# Side-chain substitutions in a minibinder for guanylate kinase

The surface this binder covers on guanylate kinase from Latilactobacillus sakei subsp. sakei combines a glycine-rich loop, a cluster of tyrosines and many charged side chains. The binder has 77 residues and three helices. Every structure and binding outcome described here is computed, and none is measured.

Target sequence: MSNRGMLIVLSGPSGVGKGTVRQAMLEDEFRDFHYSVSMTTRKPRPGEQDGVDYYFVSKEEFEQEIANDGMLEYAQYVDNYYGTPMKYVNQTLESGRDVLLEIEVQGAMQVREKCPDGVFIFLTPPDLLELRNRIQKRGTDDQATIDKRMQKAADEIRMMENYDYAVVNDEIPNAVQRIEKIIESEHLRVPRVIDQYKKMIGE

Starting binder: MSERLQKVRKQYIANSAIFLDATGLDVTDEQWEAHEAAVDAFLDNADSLSDEEIQARAKELLADLVDEYFASRNRKR

Folding the sequences together gives this model.
Amino acid sequence: MSNRGMLIVLSGPSGVGKGTVRQAMLEDEFRDFHYSVSMTTRKPRPGEQDGVDYYFVSKEEFEQEIANDGMLEYAQYVDNYYGTPMKYVNQTLESGRDVLLEIEVQGAMQVREKCPDGVFIFLTPPDLLELRNRIQKRGTDDQATIDKRMQKAADEIRMMENYDYAVVNDEIPNAVQRIEKIIESEHLRVPRVIDQYKKMIGE
Amino acid sequence: MSERLQKVRKQYIANSAIFLDATGLDVTDEQWEAHEAAVDAFLDNADSLSDEEIQARAKELLADLVDEYFASRNRKR
Repeated sequence: MSNRGMLIVLSGPSGVGKGTVRQAMLEDEFRDFHYSVSMTTRKPRPGEQDGVDYYFVSKEEFEQEIANDGMLEYAQYVDNYYGTPMKYVNQTLESGRDVLLEIEVQGAMQVREKCPDGVFIFLTPPDLLELRNRIQKRGTDDQATIDKRMQKAADEIRMMENYDYAVVNDEIPNAVQRIEKIIESEHLRVPRVIDQYKKMIGE
Repeated sequence: MSERLQKVRKQYIANSAIFLDATGLDVTDEQWEAHEAAVDAFLDNADSLSDEEIQARAKELLADLVDEYFASRNRKR
């Protein structure tokens, strides 16, 4: 087995349950994923440790990483940058650990461009009615807002063609099991394992 | 909670849901419930606060939800 880990990218429309699937995967004993500590410009809170909770940097430092092409993906939310530094992901992969990155569709396209050998998984709702029900659960009864969100979800589903796998989230345990099968199979692909067998035969 | 603050709560929760939909951040149900609880805890005694003070705190609470999402993204619970 190669010692290099794989970058696993889990994406899909808002409301599909990406975060819940990701959390269930991290709690499963299937594989010891190494988490990718985010970089942020937010100031640390009491008890938070640099390099553990986040990599805390200044806005100027973050913007320098952007300019140096050092970010796998990033965005601004409510006055702060958040992102995934390339070097820490690379260090984790070189250590032989898989990295699980849950990310929205636009961020996943940033990642695809920089790391095309990652495993890109698109999580889908079982049907659009179920997605609509999940969106309504948290929101308002405002029909125009719900319809606008459903149109955005349809646009995001069209982005599926840029991914490697589609996995339906009918039930959390089922979705997790499907993703785990994908990861197991990907680790067996010949391009990923061939070097160790070349070494075995003295090449 | 006063009628004023019940209206503020309703608008703020709707705005948070709209923000999450627009950004694609897919928080867990646990994270969302914690956000609602934090909003309720803040508003419980906020009648003496100006609209500007409430809006500033509301922005902080939304930032806290975003922070919790990213802090949890690749970490075991």

Each variant makes a substitution in the working design, the best binder so far, and is compared with it. Only improvements are carried forward.

## Phe70→Val

If the Phe70→Val variant were made, would it lose grip on the target?

Prediction: No, its grip stays about the same. On binder helix 3, Phe70 lies against target Tyr54, Tyr77 and Tyr82. The smaller valine loses Tyr77 but keeps the others, suggesting that an aromatic ring is dispensable here.

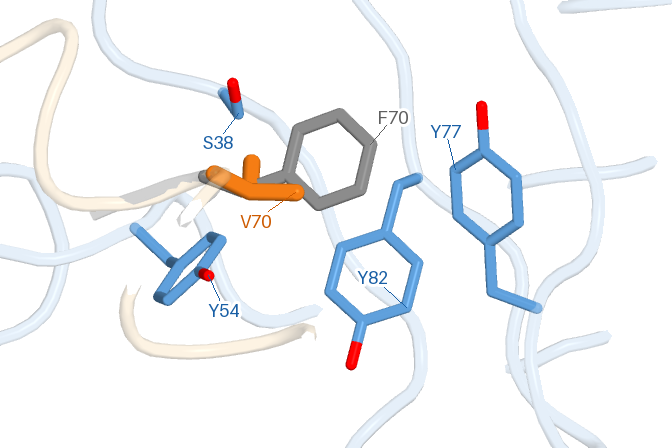
Phe70→Val beside target Tyr54, Tyr77 and Tyr82, with the old side chain gray, the new one orange and target residues blue. Dashes in these pictures mark polar contacts in a single prediction; the discussion ignores those that don't recur across predictions.

## Ala63→Pro

What verdict would you give Ala63→Pro for binding the target?

Prediction: Neutral; binding is essentially flat. Ala63, in helix 3, rests on target Val78, whereas proline only grazes target Arg45. Binder Lys59 also loses its contacts with target Val78 and Asp79. Why these losses cost so little is unclear.

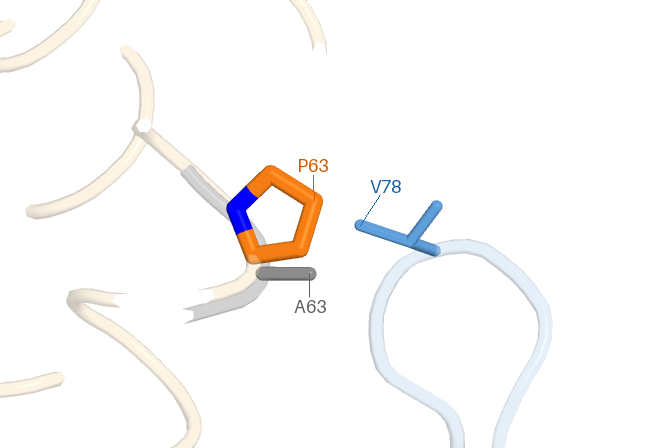
Ala63→Pro with target Val78.

## Thr23→Gly

Is Thr23→Gly something you would regret ordering?

Prediction: Not really; binding is about unchanged. Threonine in helix 1 leans on target Tyr77, while glycine hydrogen-bonds to it through the backbone. Binder Ile13 also meets target Gly139, so new contacts may offset the missing side chain.

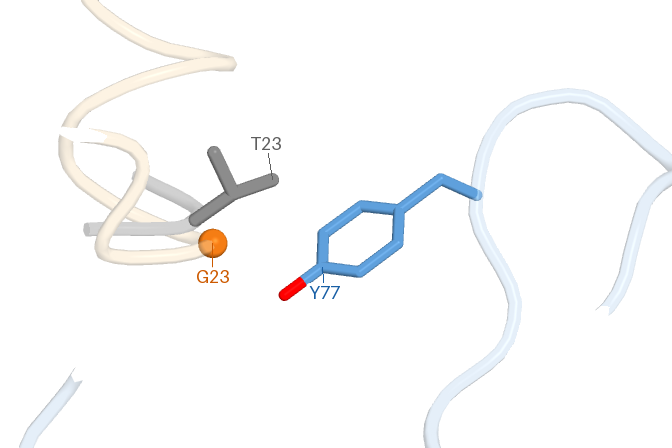
Thr23→Gly with target Tyr77.

## Asp29→Glu

Does Asp29→Glu reduce the binder's modelled affinity?

Prediction: No, affinity seems steady. Asp29, in helix 2, forms salt bridges with target Lys137 and Arg138. The longer glutamate pairs only with Arg138, but keeping a negative charge by this basic patch may be enough.

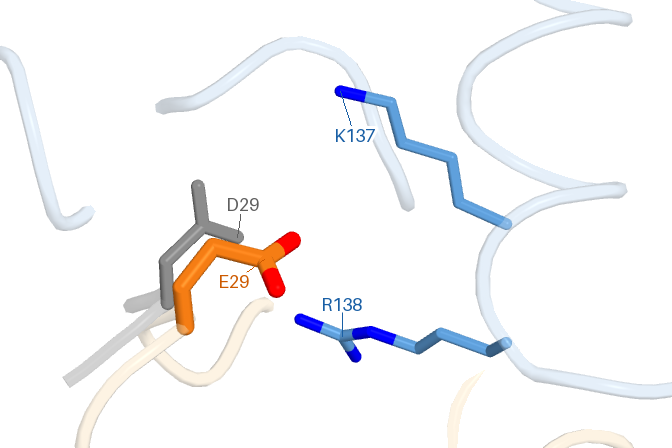
Asp29→Glu beside target Lys137 and Arg138.

## Phe19→Tyr

Consider Phe19→Tyr. Does it raise, lower or preserve binding?

Prediction: It raises binding. In helix 1, Phe19 sits against target Tyr77 and Val78. Tyrosine gives up Tyr77, stays against Val78 and hydrogen-bonds to that residue's backbone. The gain plausibly comes from adding a polar bond while retaining a ring for packing. Tyr19 enters the working design.

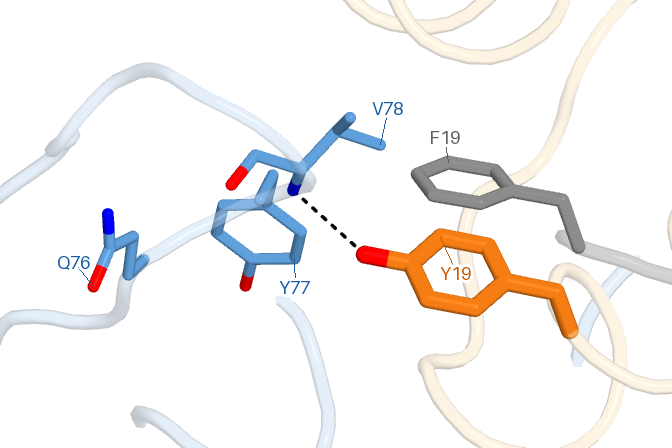
Phe19→Tyr with target Gln76, Tyr77 and Val78.

## Arg77→Gln

Would an Arg77→Gln variant lose grip on the target?

Prediction: No, its grip holds about level. The binder's last residue only brushes target Gln23 as arginine, and Gln23 and Glu27 as glutamine. Changes elsewhere may cancel: for instance, binder Lys76 gains a salt bridge to target Asp32 while binder Asp29 loses its bridge to target Lys137.

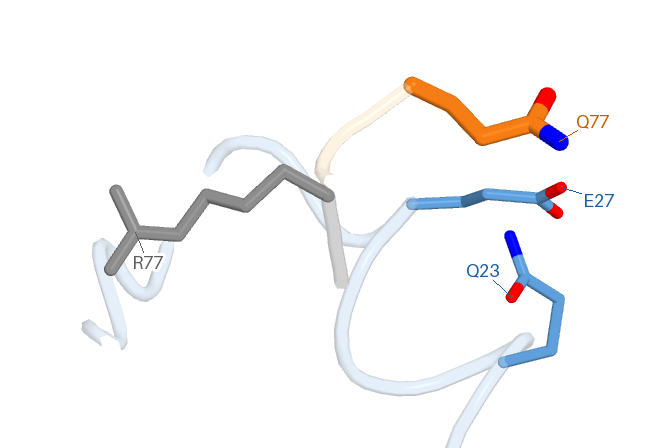
Arg77→Gln near target Gln23 and Glu27, with the old binder overlaid on the new pose.

## Phe70→Ile

What is your verdict on Phe70→Ile?

Prediction: Neutral; binding hardly moves. In the working design, Phe70 touches target Tyr77 and Tyr82 and makes a backbone hydrogen bond to target Tyr54. Isoleucine lacks that bond but nestles against each of these rings, again suggesting that an aliphatic side chain suffices.

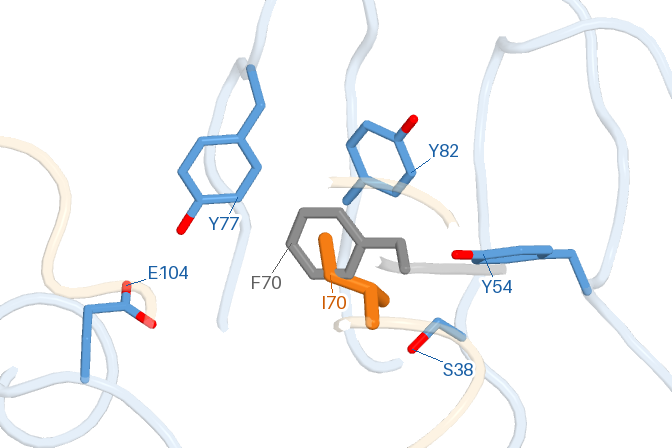
Phe70→Ile among target Tyr54, Tyr77 and Tyr82.

## Asp21→Trp

Would you regret ordering Asp21→Trp?

Prediction: Probably; binding gets worse. Asp21, in helix 1, forms a salt bridge with target Arg149. Tryptophan spreads across target Ser14, Ile135 and Arg149 but carries no charge, and binder Tyr19 loses its packing against target Val78. The added bulk apparently cannot repay these losses.

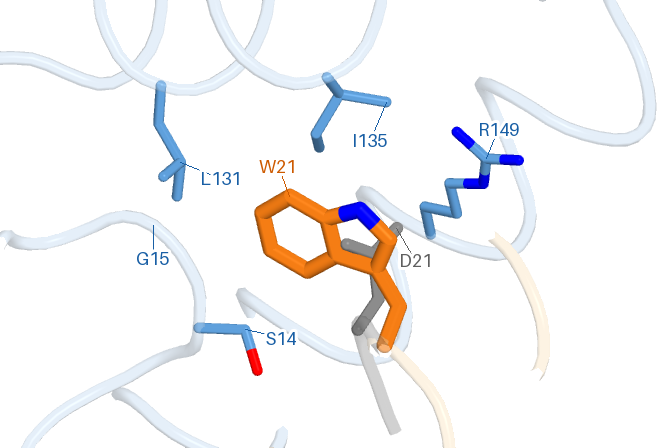
Asp21→Trp with target Ser14, Ile135 and Arg149.

## Glu68→Asn

Does Glu68→Asn reduce computed affinity?

Prediction: No, affinity appears to hold. At this helix 3 position, a salt bridge to target Arg45 becomes a hydrogen bond, and binder Tyr19 loses packing against target Val78. A neutral amide seems an adequate partner for the arginine.

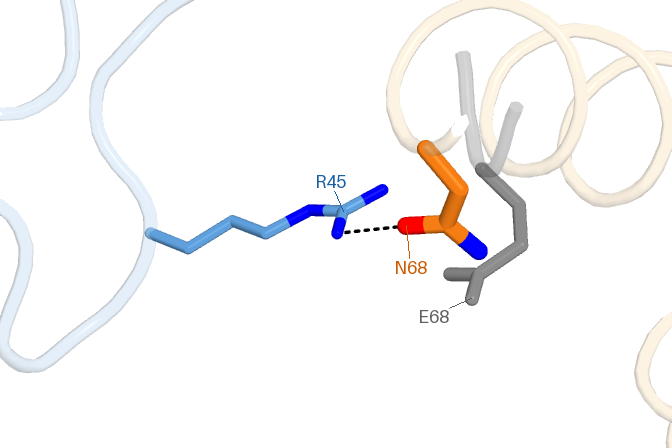
Glu68→Asn beside target Arg45.

## Ala71→Lys

Consider Ala71→Lys. Does binding rise, fall or hold?

Prediction: It rises. Ala71, in helix 3, touches target Arg45. Lysine reaches further, forming a salt bridge with target Glu48 and lying against Tyr54, while binder Ser72 gains a hydrogen bond to target Arg22. These gains seem to outweigh placing a positive charge near target Arg42 and Arg45. Lys71 is carried forward.

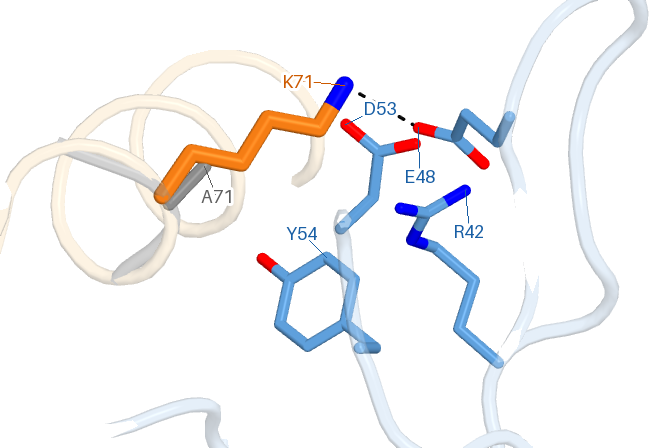
Ala71→Lys among target Arg42, Glu48, Asp53 and Tyr54, with the old binder overlaid on the new pose.

## Asn74→Ile

If Asn74→Ile were made, would the binder's grip loosen?

Prediction: No, it stays much the same. In the binder's tail, Asn74 skims target Tyr35 and Ser36, whereas isoleucine settles against Tyr35, Val37 and Asp53. Its neighbours also trade contacts, with binder Arg73 losing its salt bridge to target Glu73, which may offset the extra packing.

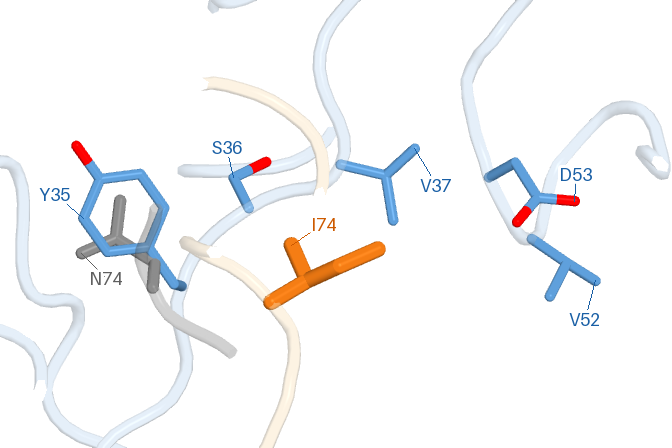
Asn74→Ile near target Tyr35, Val37 and Asp53, with the old binder overlaid on the new pose.

## Arg75→Ile

How would you judge Arg75→Ile for binding?

Prediction: Unfavourable; binding goes down. Arg75, also in the tail, forms a salt bridge with target Asp53, while isoleucine scarcely reaches target Leu26 and Tyr35. A new hydrogen bond from binder Asn74 to the Asp53 backbone apparently cannot replace the charge pair.

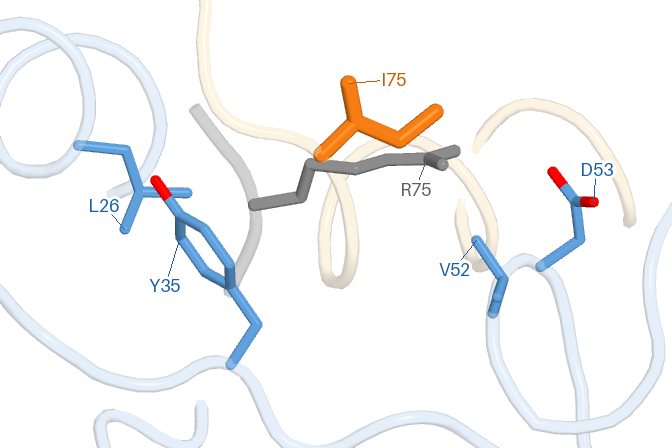
Arg75→Ile with target Leu26, Tyr35 and Asp53.

## Phe70→Tyr

Is Phe70→Tyr an order you would regret?

Prediction: Probably; binding weakens. Tyrosine keeps phenylalanine's contacts with target Tyr54, Tyr77 and Tyr82 and adds a hydrogen bond to Tyr77, so the local contacts do not explain the decline. Since valine and isoleucine are tolerated in earlier working designs, the cost may lie in burying a polar hydroxyl.

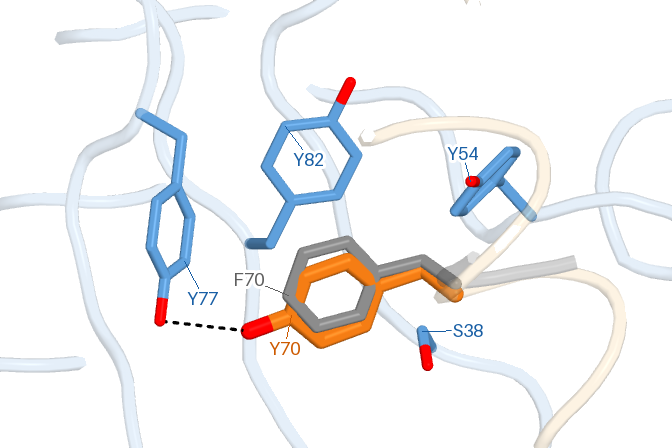
Phe70→Tyr among target Tyr54, Tyr77 and Tyr82.

## Asp67→Gly

Does Asp67→Gly reduce the binder's expected affinity?

Prediction: No, affinity seems to increase. Glycine gives up this helix 3 position's salt bridges to target Arg42 and Arg45 but keeps the backbone hydrogen bond to target Tyr54. Binder Lys71 no longer sits close to those arginines, and binder Ala17 and Thr28 now meet target Arg138 and Gly19, respectively. This resettling may outweigh the lost bridges and a new like-charge approach between binder Glu68 and target Glu48. Gly67 joins the working design.

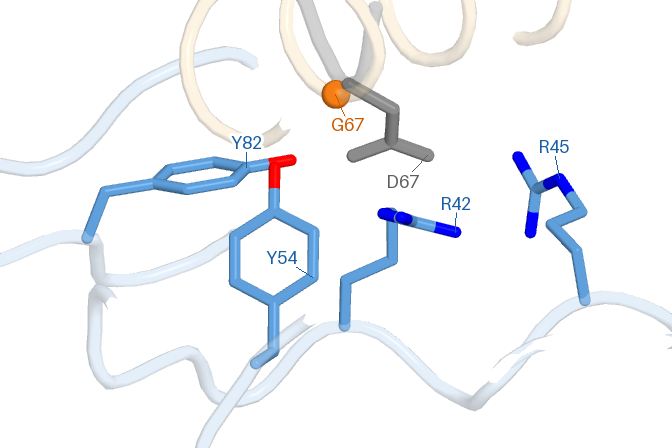
Asp67→Gly with target Arg42, Arg45 and Tyr54.

## Lys76→Asn

Consider Lys76→Asn. Is binding raised, lowered or preserved?

Prediction: It is roughly preserved. This tail residue shifts from target Leu26 to Tyr35, and binder Thr28 loses contact with target Gly19. The lysine has no salt bridge in the working design, which may be why its charge is expendable.

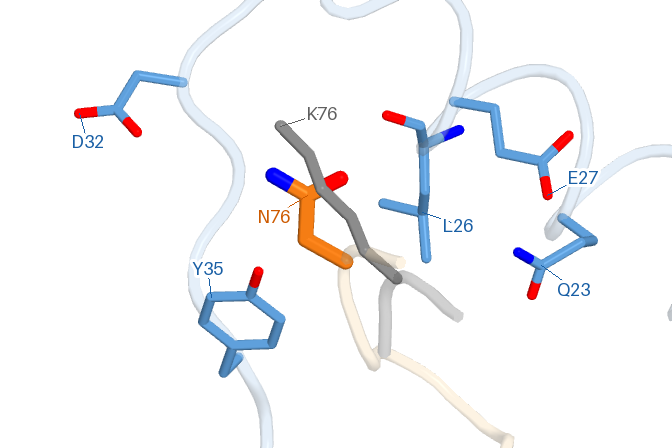
Lys76→Asn near target Leu26 and Tyr35.

## Thr23→Ala

Would the binder lose grip with Thr23→Ala?

Prediction: No, its grip is about the same. Alanine rests against target Tyr77 as threonine does, though binder Thr28 parts from target Gly19. Together with the glycine variant, this suggests that threonine's hydroxyl and branching contribute little here.

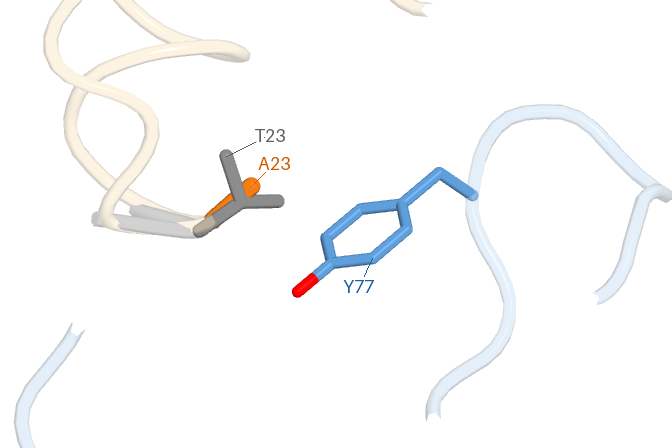
Thr23→Ala beside target Tyr77.

## Asn74→Trp

What verdict does Asn74→Trp earn?

Prediction: Neutral; binding stays about level. Asparagine touches target Tyr35, whereas tryptophan contacts target Ser36, Val37, Thr84, Val99 and Leu101 and hydrogen-bonds to Ser38. Binder Ala17 and Thr28 lose their packing, so the larger local footprint may be paid for elsewhere.

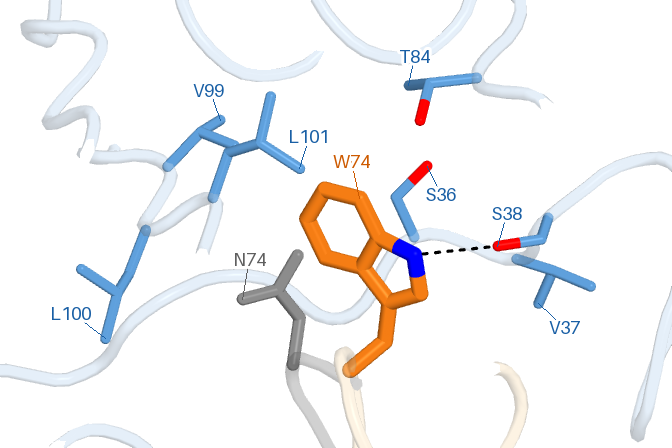
Asn74→Trp among target Val37, Ser38, Thr84 and Leu101.

## Ala22→Asp

Does Ala22→Asp lower modelled affinity?

Prediction: No, affinity looks steady. Both side chains at this helix 1 position make only glancing contact with target Lys152, and aspartate forms no salt bridge with it. Binder Lys76 pairs with target Asp32, without evident benefit.

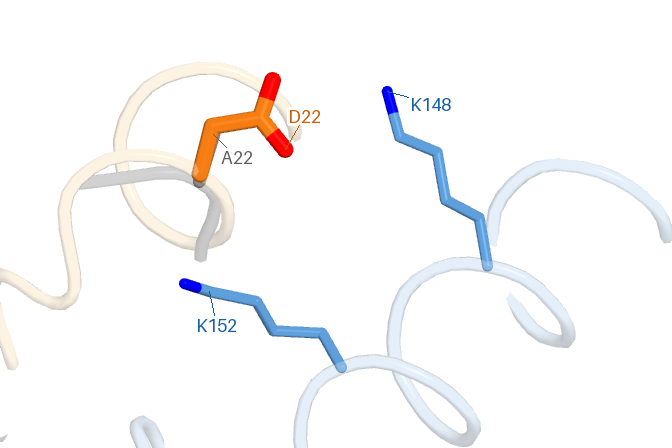
Ala22→Asp near target Lys148 and Lys152.

## Phe19→Tyr/Asp67→Gly/Ala71→Lys

The best design overall carries these three substitutions and is predicted to bind far better than the start, with a confidently modelled interface.

Final binder: MSERLQKVRKQYIANSAIYLDATGLDVTDEQWEAHEAAVDAFLDNADSLSDEEIQARAKELLADLVGEYFKSRNRKR

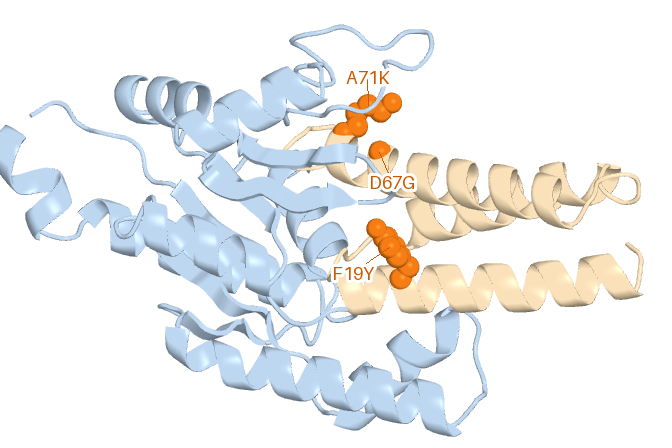
The final complex, with the target pale blue, the binder pale orange and the Phe19→Tyr/Asp67→Gly/Ala71→Lys side chains as orange spheres.

## What this target wants from a binder

Around target Tyr54, Tyr77, Val78 and Tyr82, the predictions favour nonpolar packing with selectively placed hydrogen bonds. Binder position 19 prefers tyrosine to phenylalanine, while position 70 accepts phenylalanine, valine or isoleucine. Binder Leu25, Leu62 and Val66 also cover this patch, though no variant tests them.

The favoured charge pairs are binder Asp21 with target Arg149, Lys71 with target Glu48, and Arg75 with target Asp53. Either acid serves at binder position 29, and the untested Asp26 pairs with target Lys18. With Lys71 present, glycine is favoured over aspartate at position 67. Binder positions 22, 23, 63, 68, 74, 76 and 77 tolerate the substitutions tried without clear gain.

The predictions argue against replacing binder Asp21 or Arg75 with hydrophobic side chains, adding a hydroxyl to Phe70, or assuming that a larger contact area means tighter binding.